# Exploring a nanobody interface on sulfite reductase

The target is a sulfite reductase from Hyphomicrobiaceae, possibly a single domain of the protein. Its site combines loops, strands and the side of a helix, and the binder is a nanobody (VHH).

Target sequence: MPNIITANLLRTGDVVYFAGLNNWVREIGDATVAKDKDELSELEKTAQRDVESQRVISVYAMDVELVDGRPEPRSVRERIRAALGPSV

Starting nanobody: QVQLVESGGGLVQAGGSLRLSCVVSGSISSLSFMGWYRQAPGKQRELVAAIPEDGSKIYVDSVKGRFTISKDNAKKTVYLQMNSLKPEDTADYFCNLMRKGGSGGGVWGQGTQVTVSS

Backbone model:
């Protein structure tokens, strides 16, 4: 159920995770976690402003699990993506 | 799902031209972003040119007027026309493609090297 928001930085193409307006982090464990749909909707609305300003591209929500209170990827694809490996 | 192969790089003298191609194994109409990035040794990867979802064209200041991004839907190809090349354009050039709807990130190619000699 917990979700975070991820995207790519326009300027570098790097995988990043939303931690607030104009605050995208490279470490998935530092992302802001939405614990329910209402929180996710608010995070998505805020993150969309960074899309409109062309700071980030390809914004989407992803499922996570919390390990010691920090988000970790649930899927293999998202685990690979978080390690900054390019898709082939 | 979507795969790509870059080509067209090479060695060229300053002032010369090259045309990079990014051939896509999927529908270009399903993409929300098509872009070219470059990375020189020891430097951070940087945007060169892009076509975001709204169809506009973005160029970084250092290439405006010299580079043109375009696409050909029939050939499923994204191009970067590079004119008036300078030694500082020397880098590996990578195509980056993103799917519409945010369904799990984008796709990068293997890169194609551009070397501009003075």
């Amino acid at each position: 159920m917990p979700n975070i928001i991820t995207a790519n930085l326009l300027r570098t193409g790097d995988v990043v995770y939303f931690a607030g307006l104009n605050n995208w982090v490279r470490e998935i464990g530092d992302a802001t976690v939405a614990k329910d749909k209402d929180e996710l909707s608010e995070l998505e609305k805020t993150a969309q402003r960074d899309v409109e300003s062309q700071r980030v591209i390809s914004v989407y929500a992803m499922d996570v699990e919390l390990v010691d209170g920090r988000p970790e990827p649930r899927s293999v694809r998202e685990r690979i993506r978080a390690a900054l490996g390019p898709s082939v | 799902q979507v795969q790509l192969v870059e080509s067209g790089g090479g060695l060229v003298q300053a002032g010369g031209s090259l045309r990079l191609s990014c051939v896509v194994s999927g529908s270009i109409s399903s993409l929300s972003f098509m872009g070219w990035y470059r990375q020189a040794p020891g430097k951070q990867r940087e945007l060169v040119a892009a076509i975001p979802e709204d169809g506009s064209k973005i160029y970084v200041d250092s290439v405006k007027g010299r580079f043109t991004i375009s696409k050909d839907n029939a050939k499923k190809t994204v191009y970067l026309q590079m004119n008036s090349l300078k030694p500082e354009d020397t880098a590996d050039y990578f195509c980056n493609l993103m799917r519409k709807g945010g369904s799990g990130g984008g796709v990068w190619g293997q890169g194609t090297q551009v070397t501009v000699s003075s």

Numbering is sequential along each chain, not by an antibody scheme. All structures here are modeled, so every effect on binding is a prediction, not a measurement.

Initially, the binder's framework residues Y37, Q44, R45, L47 and W108 meet target L10 through D14, while CDR1 and CDR3 reach target I57 and its surroundings. Each variant is built on and compared with the template, the best design so far. Replacements always refer to the binder.

## 1. I58→Y/G105→I/G106→A

I58 in CDR2 grazes target L10 and Q54. In CDR3, G105 brushes target S58, Y60 and R81, and G106 has no stable contact. The predicted effect is strongly negative. No reliable pose emerges, so the cause cannot be located.

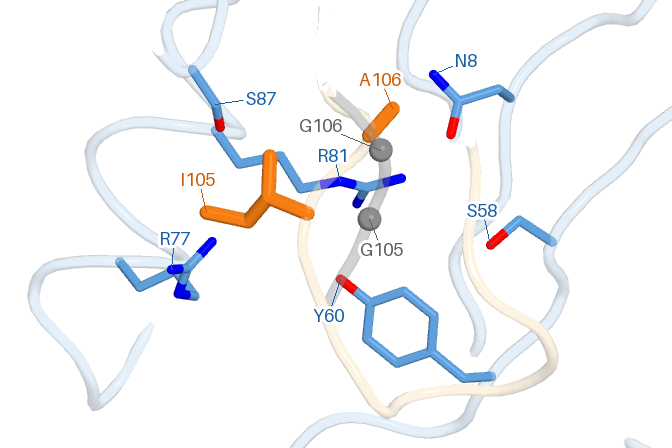
G105→I/G106→A overlaid on the template's pose near target Y60 and R81, with old side chains gray, new ones orange and target residues blue. In every panel, a dashed line is a polar contact in that particular model; only those that persist from model to model count as bonds in the text.

## 2. F33→W/G104→S/G105→L

F33 in CDR1 rests on target L10 and I57, while G104 and G105 skim the region around target Y60. Predicted affinity falls. W33 keeps both partners, the S104 backbone hydrogen-bonds to target Y60 and R81, and L105 meets target R77 and R81. These added contacts do not explain the decline.

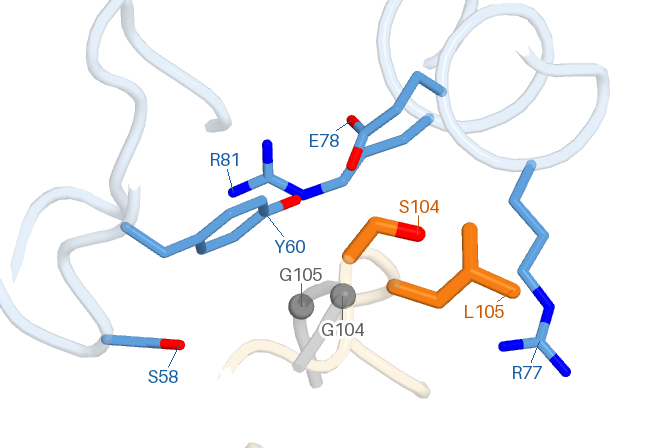
G104→S/G105→L beside target Y60, R77 and R81.

## 3. F33→I/I58→V/G102→S

F33 covers target L10 and I57, I58 lightly touches L10, and G102 in CDR3 grazes target V59 and Y60. This variant is far inferior by the score. Its placement is uncertain, though shrinking two hydrophobic side chains may leave target L10 poorly covered.

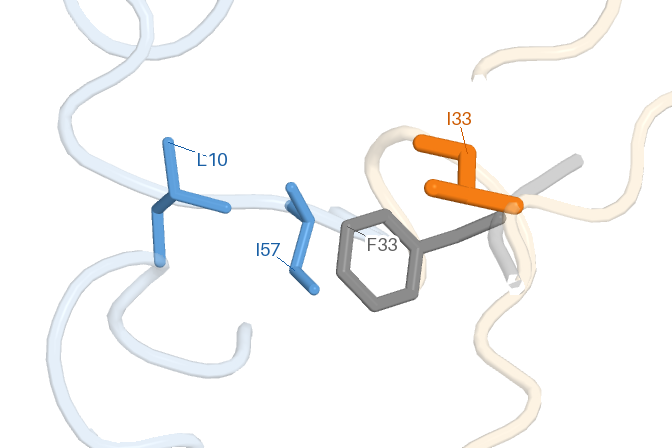
F33→I overlaid on the template's pose at target L10 and I57.

## 4. F33→L/M98→R/V107→N

F33 shares target I57 with CDR3's M98, which also contacts target N8 and S58; V107 has no regular partner. The combination is predicted to be very harmful. No dependable pose results, but losing a ring and adding charge could disrupt this hydrophobic contact.

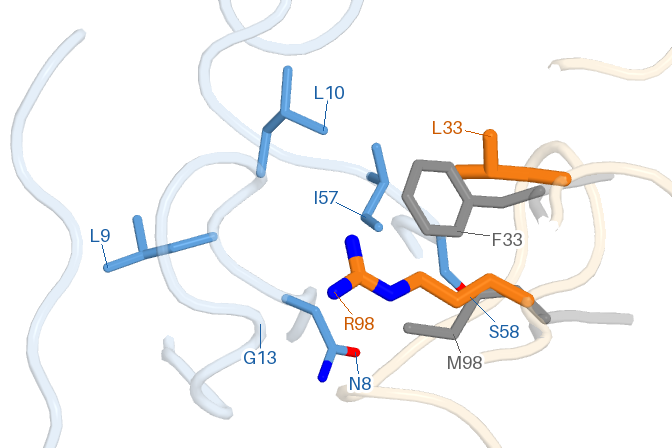
M98→R/F33→L overlaid on the template's pose near target N8, L10 and I57.

## 5. M98→R/G104→N

M98 lies against target N8, I57 and S58, and G104 brushes target Y60, R77 and E78. The predicted effect is negative. R98 hydrogen-bonds to N8 and S58 but leaves I57, while N104 meets R77. The polar bonds may not repay the lost hydrophobic contact.

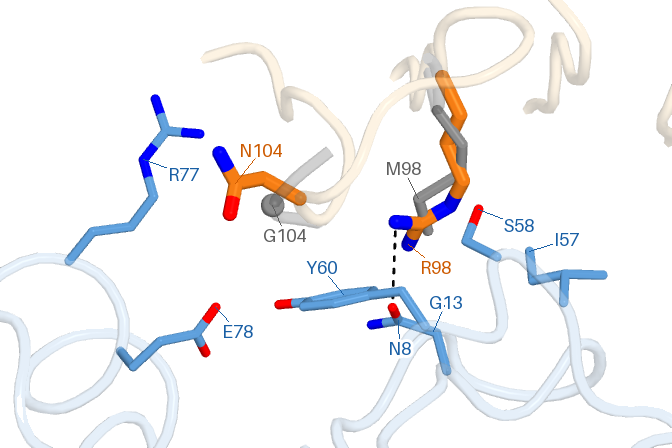
M98→R/G104→N near target N8, I57, S58 and R77.

## 6. S29→P/R99→P

S29 in CDR1 makes no lasting contact, and R99 in CDR3 sits near the likewise positive target R77. Predicted affinity rises, and this variant becomes the template. The P99 backbone hydrogen-bonds to target S58, and the binder's R45 gains a backbone hydrogen bond with target S87. Removing repulsion and stiffening CDR3 plausibly help, although P29, still without a partner, may contribute.

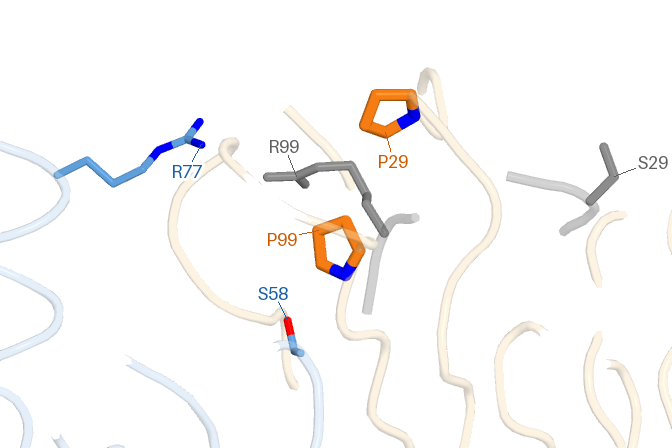
R99→P/S29→P, shown with target S58 and R77.

## 7. P99→I/G105→I

The backbones of P99 and G105 hydrogen-bond to target S58 and Y60, respectively. The pair of replacements is predicted to be harmful. Both bonds disappear, although I105 meets target R77 and G104 bonds to target R81. Isoleucine is uncharged too, which suggests that proline offers useful shape beyond charge removal.

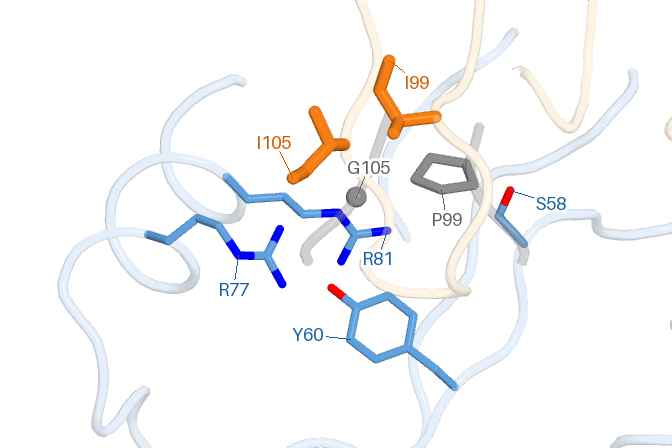
P99→I/G105→I near target S58, Y60 and R77.

## 8. S30→N/M98→T/G105→T

S30 in CDR1 has no steady partner, M98 contacts target N8, I57 and S58, and G105 bonds to target Y60. The variant is superior by the score, and all three replacements enter the template. T98 retains only I57, T105 merely grazes target R77, and binder Y37 stops packing against target L10. However, the G101 backbone gains a hydrogen bond to S58, perhaps because the loop settles differently.

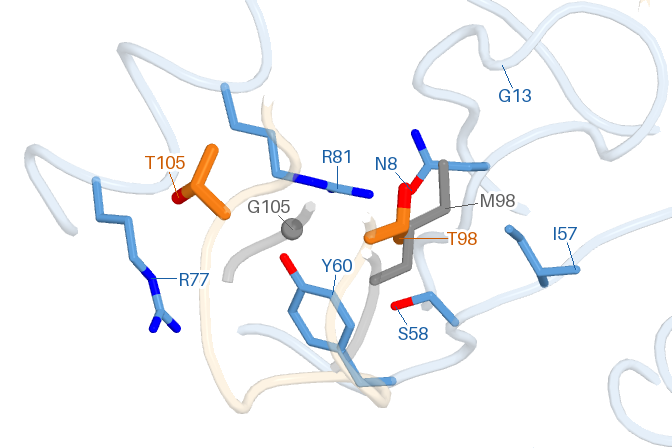
M98→T/G105→T near target I57, S58 and R77.

## 9. G101→L/G104→F

G101 in CDR3 bonds through its backbone to target S58, while G104 skims target R77. Predicted affinity falls sharply. L101 loses hold of the target and F104 adds no firm contact. The loop may need a glycine's conformational freedom here.

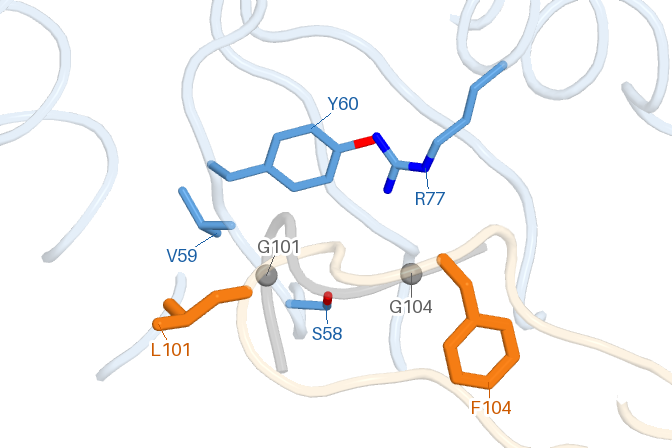
G101→L/G104→F near target S58 and R77.

## 10. F33→D/G104→L

F33 sits against target L10 and I57, and G104 only brushes target R77. The predicted effect is markedly negative. The complex cannot be placed with confidence; a charged aspartate probably suits those two nonpolar partners poorly.

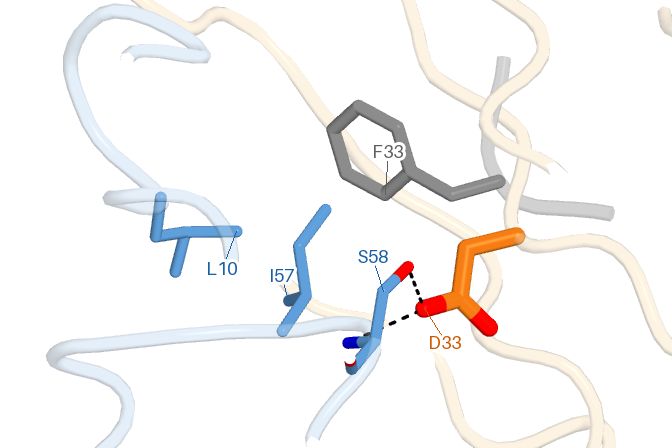
F33→D beside target L10, I57 and S58.

## 11. F33→V/G101→N

F33 spans target L10 and I57, and G101 hydrogen-bonds to target S58. By the score, the result is much inferior. V33 reaches only I57 and N101 loses the bond, though T98 picks up target N8. Either loss could be responsible.

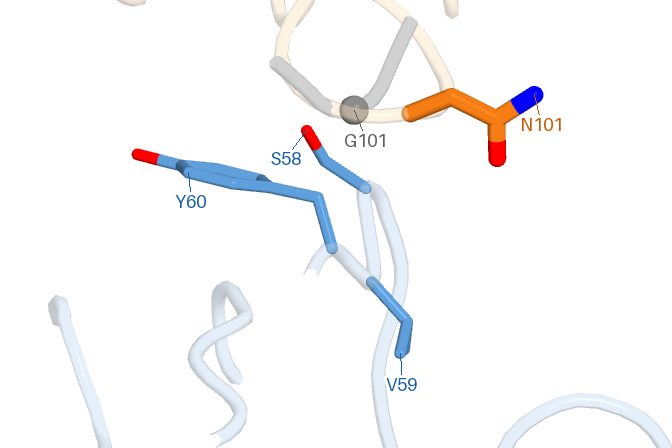
G101→N beside target S58, V59 and Y60.

## 12. I58→V/G101→L

The binder's I58 lightly touches target L10 and Q54, while G101 bonds to target S58. These replacements are predicted to be very harmful. V58 loses contact, and L101 trades the bond for packing against target V59, apparently a poor exchange.

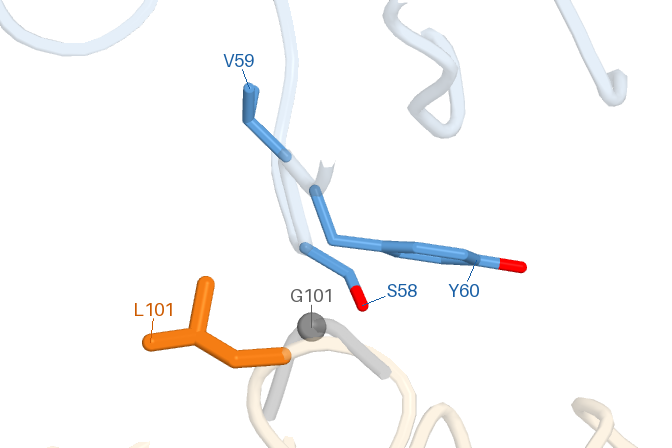
G101→L beside target S58, V59 and Y60.

## 13. F33→H/K100→R/G102→P

F33 contacts target L10 and I57. In CDR3, K100 grazes target S58, and G102 grazes target Y60 and R77. Predicted affinity falls steeply. H33 and R100 keep the old contacts, while P102 rests on Y60 and makes a backbone hydrogen bond to R77. The contacts offer no explanation, but histidine's polar ring may fit the hydrophobic patch badly.

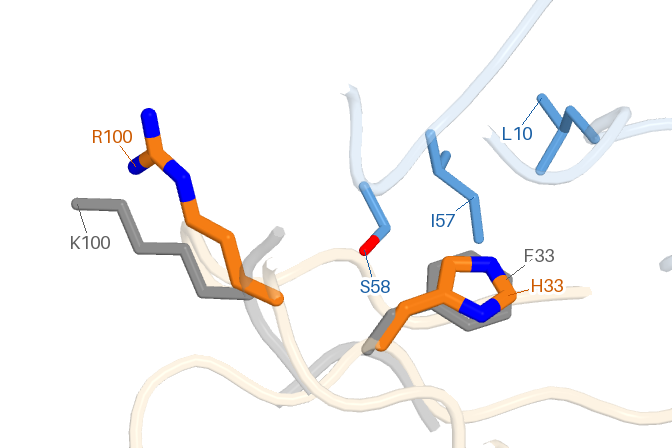
F33→H/K100→R near target L10, I57 and S58.

## 14. G101→L/T105→Y

G101 holds target S58 by a backbone bond, and T105 skims target R77. The predicted effect is strongly negative. Y105 lies along target R77, I80, R81 and L84, but L101 loses the bond. Any benefit from the tyrosine may be masked by the loss of glycine.

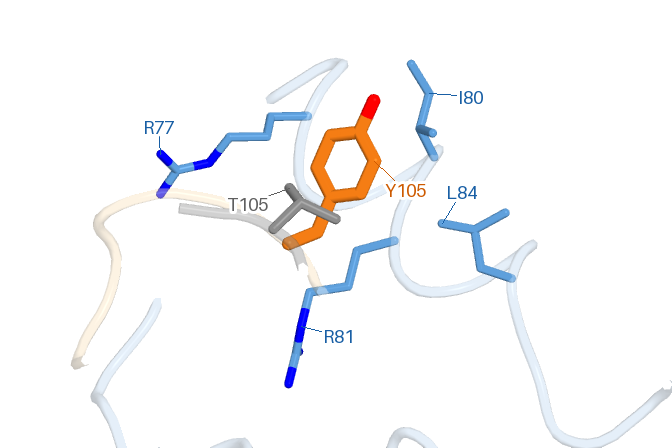
T105→Y beside target R77, I80, R81 and L84.

## 15. F33→W/T98→N/G101→S

F33 and T98 both meet target I57, F33 also meets L10, and G101 bonds to target S58. The variant is greatly inferior by the score. W33 and N98 preserve their contacts, whereas S101 disengages, hinting that even a small side chain is unwelcome there.

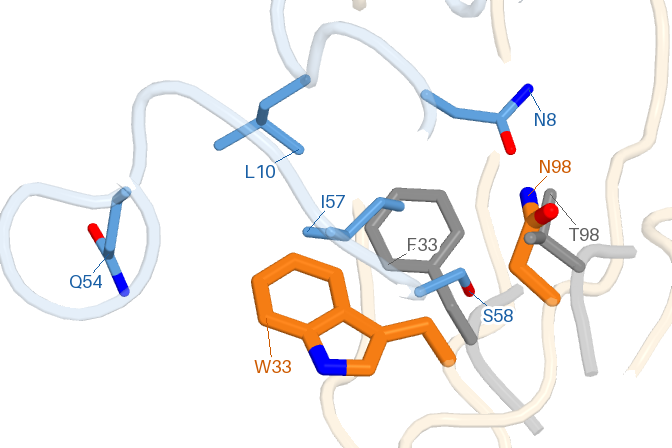
F33→W/T98→N near target L10 and I57.

## 16. P99→G/G101→D/G102→E

P99 and G101 both bond to target S58, and G102 brushes target Y60 and R77. Predicted affinity falls substantially. Both bonds vanish and T98 leaves target I57, although binder S32 gains a bond to S58. E102 contacts target Y60 and E78, and repulsion from the latter probably adds to the cost.

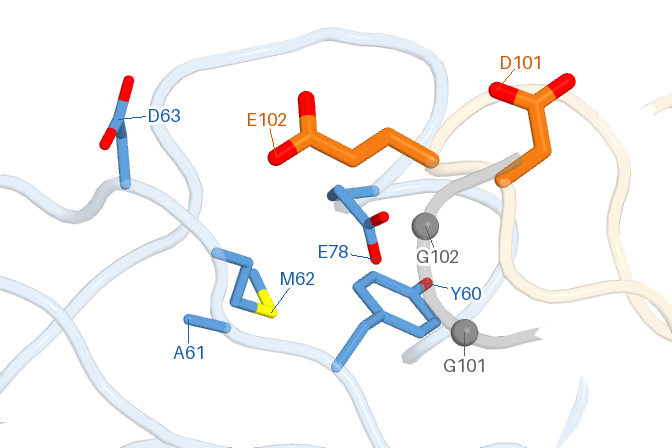
G101→D/G102→E near target Y60 and E78, with the old binder overlaid on the new pose.

## 17. G102→P/S103→P/G106→P

In CDR3, G102 grazes target Y60 and R77, while S103 and G106 lack stable partners. The predicted effect is positive, and the prolines join the template. P102 rests on Y60, P103 on R77, and P106 on target V15 and L84. The G104 backbone bonds to target Y60 and R81, while G101 releases target S58. Together, the rings may preshape the loop while adding nonpolar contact.

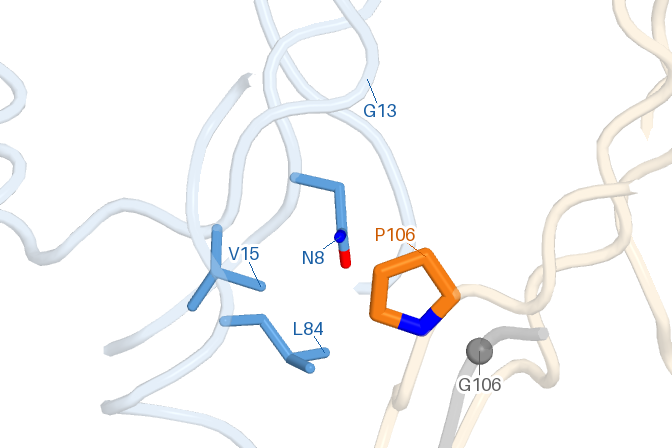
G106→P beside target V15 and L84.

## 18. P99→Q/P102→L/P103→R

P99 bonds to target S58, while P102 and P103 lie against target Y60 and R77, respectively. The change is predicted to be severely harmful. Q99 and L102 disengage, R103 shifts to Y60, and G104 loses its Y60 bond. The loop probably depends on proline's constraint.

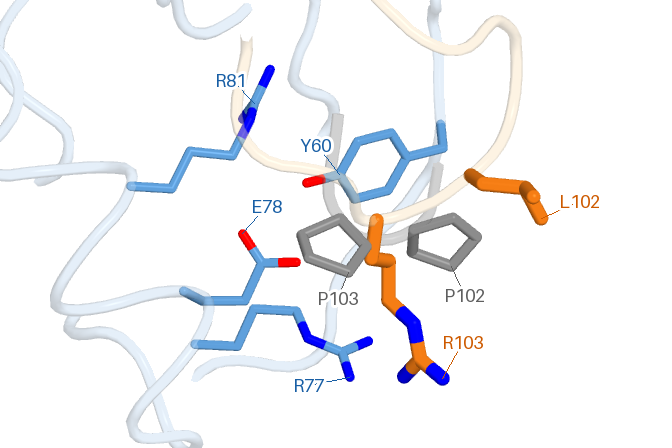
P102→L/P103→R near target Y60 and R77.

## The resulting design and its lessons

Variant 17 is best overall, with a confidently modeled interface and predicted binding far above the start. It carries S29→P/S30→N/M98→T/R99→P/G102→P/S103→P/G105→T/G106→P.

Final nanobody: QVQLVESGGGLVQAGGSLRLSCVVSGSIPNLSFMGWYRQAPGKQRELVAAIPEDGSKIYVDSVKGRFTISKDNAKKTVYLQMNSLKPEDTADYFCNLTPKGPPGTPVWGQGTQVTVSS

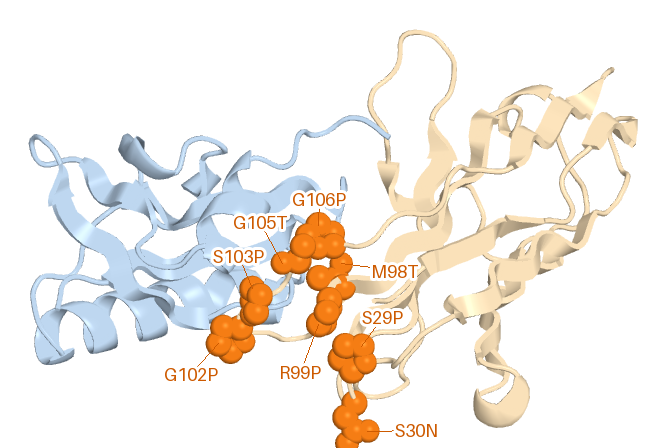
The final complex, with the target pale blue, the binder pale orange and side chains that differ from the start as orange spheres.

The modeled interface rests on an unedited framework: binder Y37, R45 and L47 hydrogen-bond to the target backbone from L10 to T12, R45 forms a salt bridge with target D14, and Q44 and W108 add packing.

The predictions favor hydrophobic cover for target L10 and I57, supplied by F33, I58 and the compact T98. They also favor a proline-rich CDR3, with P102, P103 and P106 against target Y60, R77 and V15/L84. The backbones of P99 and G104 bond to target S58 and Y60/R81, and T105 leans on R81.

Every variant replacing F33 or G101 fares worse, though neither is changed alone; G101 may matter for loop shape, since its bond is absent from the best design. The predictions favor keeping both, avoiding positive charge near target R77 and negative charge near target E78, and not adding bulk to CDR3 merely to gain contacts.